User: Which surface does this nanobody cover on its target, coenzyme PQQ synthesis protein D from Terrisporobacter?

Target: MKIKKEFCMRNICGENTLVPIGETASSFKGIIKVNHIGSFIWNSLESAKNEDEIVSMVMDKYSLDLREARSDVDGFIKYLKNVNII

Starting nanobody: QVQLVESGGGLVQAGGSLRLSCAASGLGPSLLFTAWFRRAPGKEREFVAAIARFVGETYYADSVKGRFTISRDHAKNTVSLQMNSLRPEDTAVYYCAAATRYSEELAGREGFYDYWGQGTRVTVSA

A model of the two together, with the target as the first chain:
């Protein structure tokens, strides 16, 4: 999974937050507050081989069936594409 | 297809409270935004509130700020609208709507939303 813009995940005041770093920090203004399941999927992007593996990780973490987990993963990836992060 | 079902409508006296729920079900594209719109008798449908699915962003019409709270229950795949300090002017049919796109700028526009529920009636008596 290739991320076009560099962000790191920080916990700021109890909220999971994507903070721009590197070249993105000079061009992107602001931060993105991410809810719990979004933050889990984000952190899984680095370790997972593909989207199916992320779905399996979400199923295990949240005890979701395949349809529910696929919806969350596909939805979050769609969100990231919509805001040009990936 | 995605189906949206509203519940929680009813009759309430001015100053009272109601909680509306919108349940999403069915197969279809992932939803990124959920909103409430309302239509009062003789008026066009107007934006009430919206919530993004994965980020902590909520949006409200000026007329309801401070009285209404939109929230999401991820485990139940439901979006709720807590309506406090209700006024007769809040009387309307309330509709749940959902979009497959993300846009902060378009969150208040009817045309942004791809799916609509059938509506639930709220009546606020004086």
């Amino acid at each position: 999974m290739k991320i076009k813009k560099e962000f790191c995940m920080r916990n700021i005041c109890g909220e999971n937050t994507l903070v721009p770093i590197g070249e993105t920090a000079s061009s992107f203004k602001g931060i993105i507050k991410v809810n719990h399941i979004g933050s889990f999927i984000w952190n899984s992007l680095e370790s997972a081989k593909n989207e199916d593996e992320i779905v399996s990780m979400v199923m295990d973490k949240y005890s979701l069936d395949l349809r529910e987990a696929r919806s969350d993963v596909d939805g979050f990836i769609k969100y990231l594409k919509n805001v040009n992060i990936i | 297809q995605v189906q949206l079902v509203e519940s929680g409508g009813g009759l309430v006296q001015a100053g009272g409270s109601l909680r509306l729920s919108c349940a999403a079900s069915g197969l279809g594209p992932s939803l990124l935004f959920t909103a409430w719109f309302r239509r009062a008798p003789g008026k066009e449908r107007e934006f009430v509130a919206a919530i993004a699915r994965f980020v902590g962003e909520t949006y409200y019409a000026d007329s309801v700020k401070g009285r209404f709270t939109i929230s999401r229950d991820h485990a139940k795949n439901t979006v709720s609208l807590q309506m406090n300090s209700l006024r007769p002017e809040d009387t309307a049919v309330y509709y749940c709507a959902a979009a497959t796109r993300y846009s902060e700028e378009l969150a208040g526009r009817e045309g942004f939303y791809d799916y609509w529920g059938q509506g639930t009636r709220v009546t606020v008596s004086a």

Model: It covers a mostly helical face, including target Ile37 and the stretch from Arg67 to Val83, plus an adjoining strand around Lys33 and Asn35. All structures and binding outcomes here are computed predictions, with nothing measured experimentally. Nanobody numbering is sequential along the chain, and each round is compared with the incumbent, the best design so far.

User: What does R101E do?

Model: R101E is predicted to improve binding. In CDR3, Arg101 only grazes target Asn82, whereas glutamate hydrogen-bonds to it and forms a salt bridge with target Lys78. A negative charge probably suits that lysine better. The edit is carried forward.

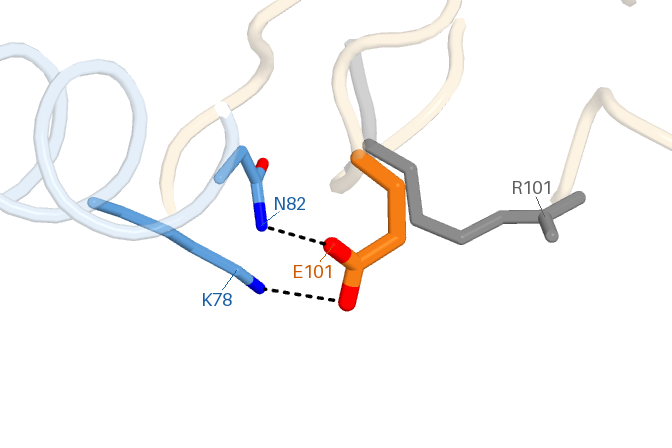
R101E is shown with the old side chain gray, the new one orange, and target Lys78 and Asn82 blue. Only one of the repeated predictions is pictured each time, with dashes for its possible hydrogen bonds; the discussion ignores those that don't recur across predictions.

User: And L32N, in CDR1?

Model: With L32N, predicted binding is sharply reduced. Leu32 rests against target Gly75 and Lys78, while the polar asparagine variant has no reliable placement on the target.

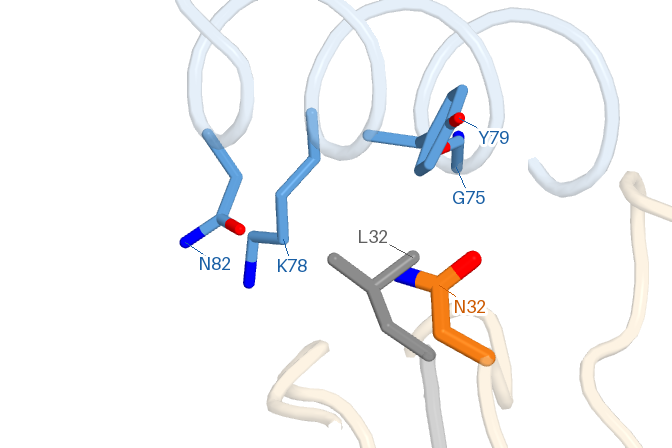
L32N is shown with target Gly75, Lys78, Tyr79 and Asn82.

User: How about R53H, in CDR2?

Model: The modelled interaction gets much weaker with R53H. Arg53 forms a salt bridge with target Asp72 and hydrogen-bonds to target Ser71 and, through its backbone, Asn35. The variant's position is uncertain, but histidine probably lacks the necessary reach and charge.

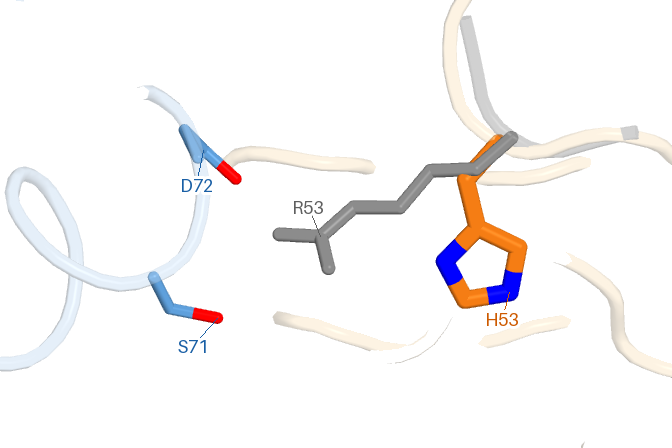
R53H appears beside target Ser71 and Asp72.

User: What happens with Y102S?

Model: Y102S is predicted to impair binding. Tyr102 in CDR3 lies against target Tyr79, Asn82 and Val83, with a backbone hydrogen bond to Asn82. Serine, probably too small to span this patch, keeps only the Tyr79 contact, and nanobody Glu101 loses its salt bridge.

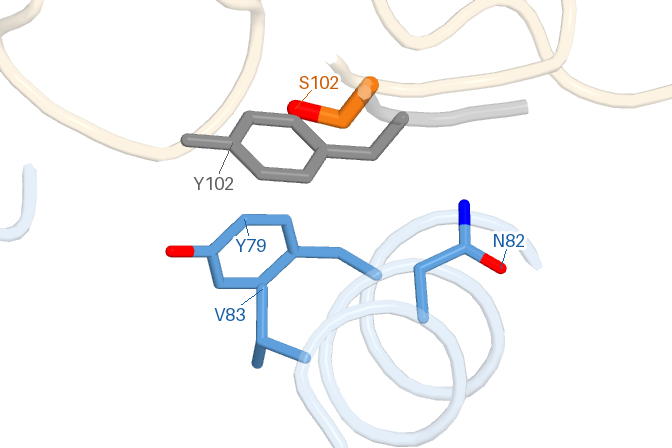
Y102S is drawn with target Tyr79, Asn82 and Val83.

User: And F54M?

Model: F54M greatly reduces predicted binding. Phe54 in CDR2 nestles among target Ile37, Asp72, Gly75 and Phe76, and its backbone pairs with that of target Asn35. The variant cannot be placed confidently, suggesting that a flexible chain substitutes poorly for the flat ring.

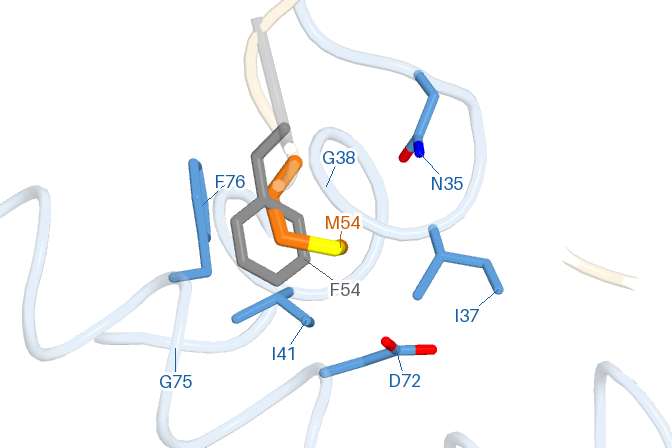
F54M is shown among target Asn35, Ile37, Gly38, Ile41, Asp72, Gly75 and Phe76.

User: What about L32M?

Model: L32M makes the modelled interaction far weaker. No dependable arrangement replaces leucine's fit against target Gly75 and Lys78. Methionine is also hydrophobic, so shape seems to matter here.

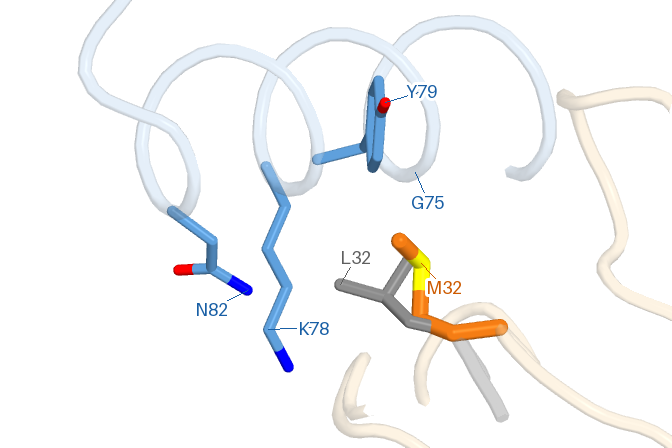
L32M appears with target Gly75, Lys78, Tyr79 and Asn82.

User: How does Y102M fare?

Model: Predicted binding is reduced with Y102M. Like serine, methionine touches target Tyr79 but gives up Asn82 and Val83. Length apparently cannot replace tyrosine's broad ring.

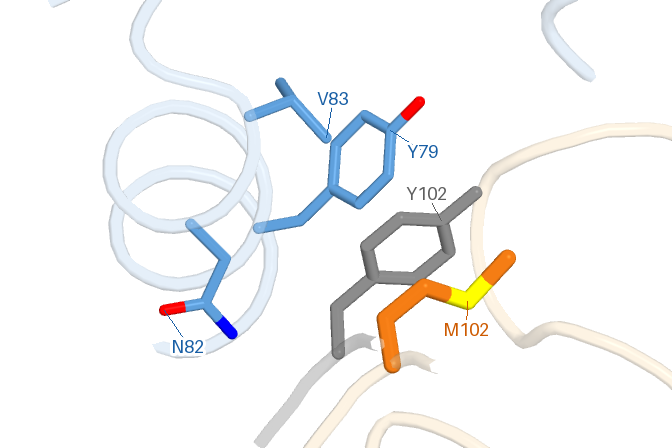
Y102M is shown beside target Tyr79, Asn82 and Val83.

User: What does E105L do, further along CDR3?

Model: E105L is predicted to impair binding. Neither residue touches the target consistently. Among other shifts, a hydrogen bond to target Ser71 is lost by nanobody Arg53 and gained by nanobody Ser30, but the contacts offer no clear explanation.

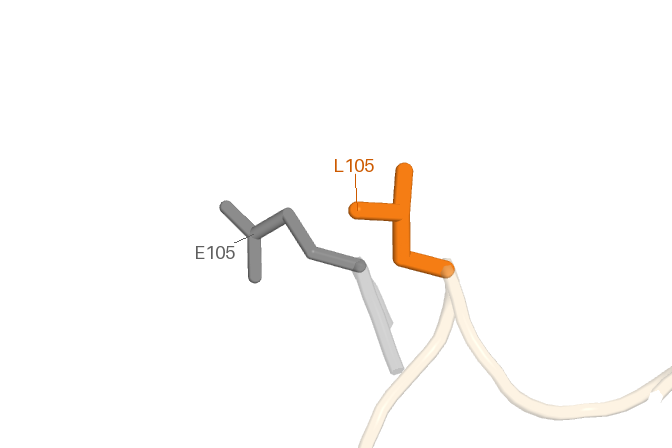
E105L is shown with no target residue near enough to draw.

User: And F54N?

Model: The modelled interaction gets far weaker with F54N. The variant has no trustworthy bound position, and a small amide probably cannot replace the ring against hydrophobic target Ile37 and Phe76.

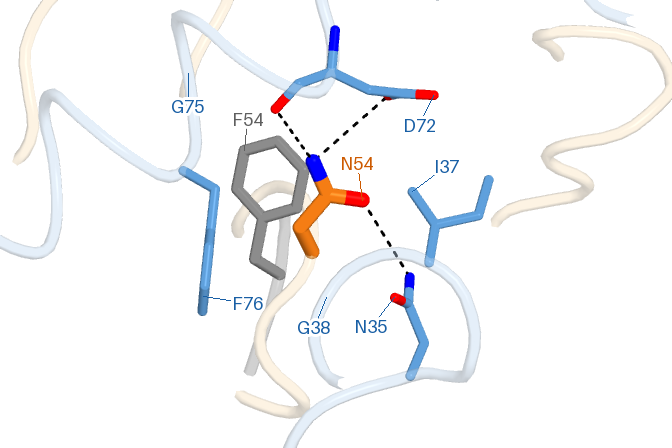
F54N appears among target Asn35, Ile37, Gly38, Asp72, Gly75 and Phe76.

User: What comes of S30P, in CDR1?

Model: S30P improves predicted binding. Serine's hydrogen bond to the backbone of target Ser71 gives way to proline packing against target Asp74 and Gly75, and nanobody Val55 picks up target Lys33. The compact ring plausibly fits where glycine leaves the helix surface open. S30P joins R101E in the incumbent.

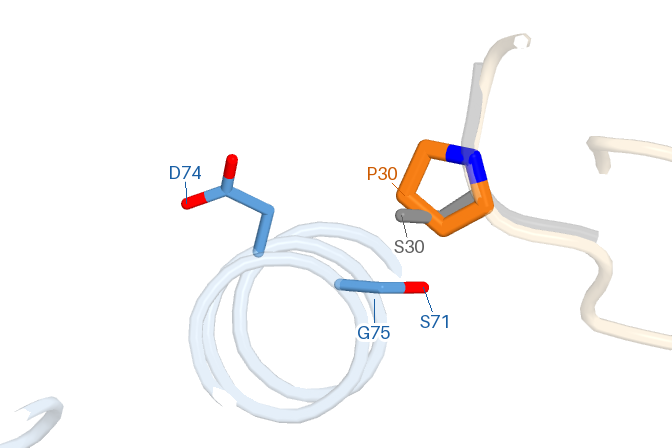
S30P is drawn with target Ser71, Asp74 and Gly75.

User: How does F54T compare with that incumbent?

Model: F54T is predicted to impair binding severely. No convincing complex emerges, and threonine is probably too short to fill phenylalanine's space between target Ile37 and Phe76.

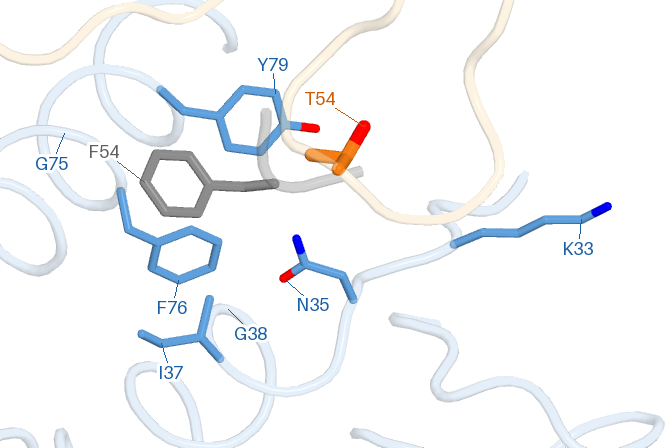
F54T, laid onto the earlier design's pose, is shown with target Lys33, Asn35, Ile37, Gly38, Gly75, Phe76 and Tyr79.

User: And L32V?

Model: Predicted binding falls steeply with L32V. The variant's placement is unresolved, but valine, a carbon shorter, may not reach target Gly75 and Lys78 as leucine does.

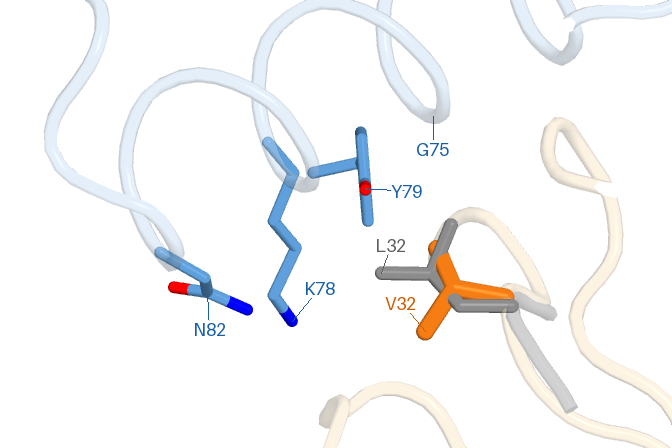
L32V is shown near target Gly75, Lys78, Tyr79 and Asn82.

User: What about F54Q?

Model: F54Q leaves the modelled interaction much weaker. Again the nanobody has no settled position. Glutamine is longer than asparagine, but likewise offers target Ile37 and Phe76 no aromatic face, which seems the common problem here.

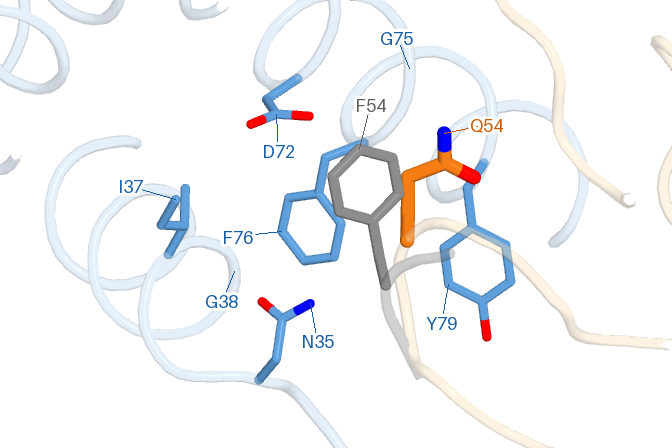
F54Q is drawn among target Asn35, Ile37, Gly38, Asp72, Gly75, Phe76 and Tyr79.

User: And L32T?

Model: L32T strongly reduces predicted binding, leaving no reliable contacts to compare. Threonine combines valine's short shape with a polar hydroxyl, probably a poor match for leucine's spot against target Gly75 and Lys78.

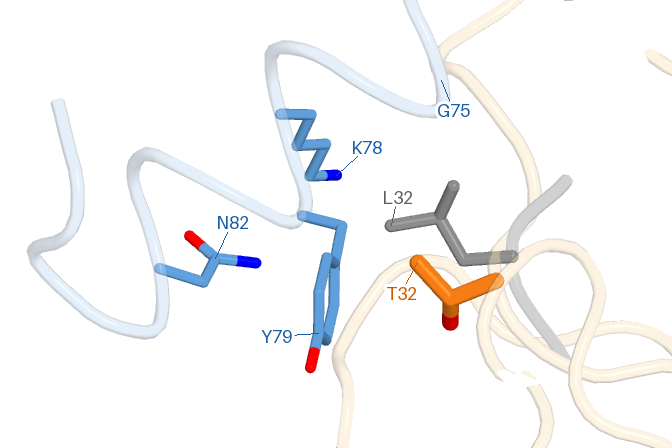
L32T appears beside target Gly75, Lys78, Tyr79 and Asn82.

User: What does R53H do now that the nanobody carries Pro30?

Model: In this round too, R53H is predicted to impair binding greatly. Histidine merely brushes target Asn35, and arginine's bonds to target Ser71 and Asp72 are gone. That supports a need for length and positive charge.

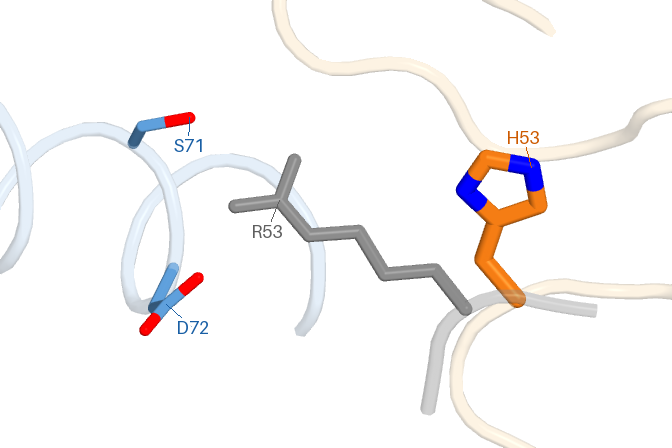
R53H is shown with target Ser71 and Asp72.

User: How about T100E, in CDR3?

Model: Predicted binding is essentially unchanged by T100E. Both residues hydrogen-bond to target Lys78 through their own backbone, which may be why the swap matters little. The incumbent keeps threonine.

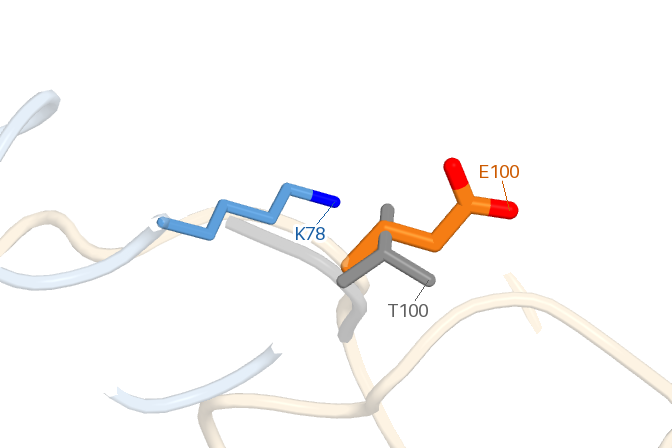
T100E appears next to target Lys78.

User: What happens with P30K?

Model: The modelled interaction gets much weaker with P30K. Lysine touches target Lys78 instead of Asp74 and Gly75, while nanobody Pro29 gains contacts with target Ser71 and Gly75. Losing the compact fit and bringing like charges together may both contribute.

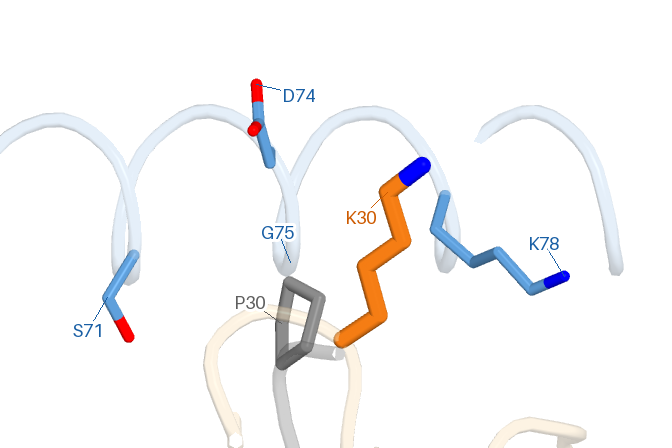
P30K is drawn with target Ser71, Asp74, Gly75 and Lys78.

User: And G56V, in CDR2?

Model: G56V makes the modelled interaction stronger. Valine keeps glycine's backbone pairing with target Lys33 and adds packing against target Lys33 and Asn35, while nanobody Val55 gains target Val34. The added side chain probably covers strand surface that glycine leaves bare. This edit is kept.

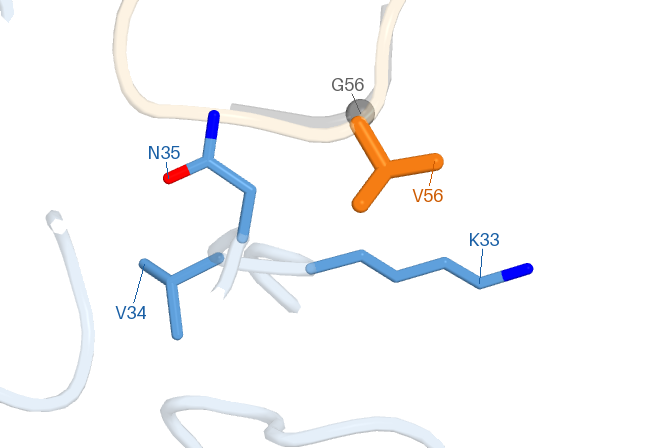
G56V is shown alongside target Lys33, Val34 and Asn35.

User: Which design is best overall?

Model: It is R101E/S30P/G56V. Its predicted binding is greatly improved over the start, though the modelled interface carries only moderate confidence.

Final nanobody: QVQLVESGGGLVQAGGSLRLSCAASGLGPPLLFTAWFRRAPGKEREFVAAIARFVVETYYADSVKGRFTISRDHAKNTVSLQMNSLRPEDTAVYYCAAATEYSEELAGREGFYDYWGQGTRVTVSA

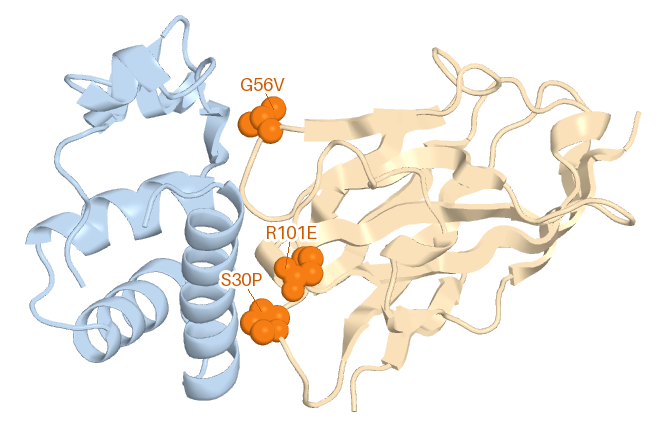
The whole final complex shows the target in pale blue, the nanobody in pale orange, and the R101E/S30P/G56V side chains as orange spheres.

User: So what does this target want from a binder?

Model: The predictions favor a nanobody core of aromatic Phe54 against target Ile37 and Phe76, long, positive Arg53 reaching target Asp72, and Leu32 fitted against target Gly75 and Lys78. Around that core, they favor compact proline at 30 on the target helix, valine at 56 along the target strand, glutamate at 101 facing target Lys78, and tyrosine at 102 across target Tyr79, Asn82 and Val83. Nanobody position 100, which bonds through its backbone, accepts threonine or glutamate.

They argue against nonaromatic replacements at nanobody positions 54 and 102, histidine at 53, and polar, shorter or unbranched substitutes at 32. They also disfavor positive side chains at 30 or 101, near target Lys78, and, for unclear reasons, leucine at 105.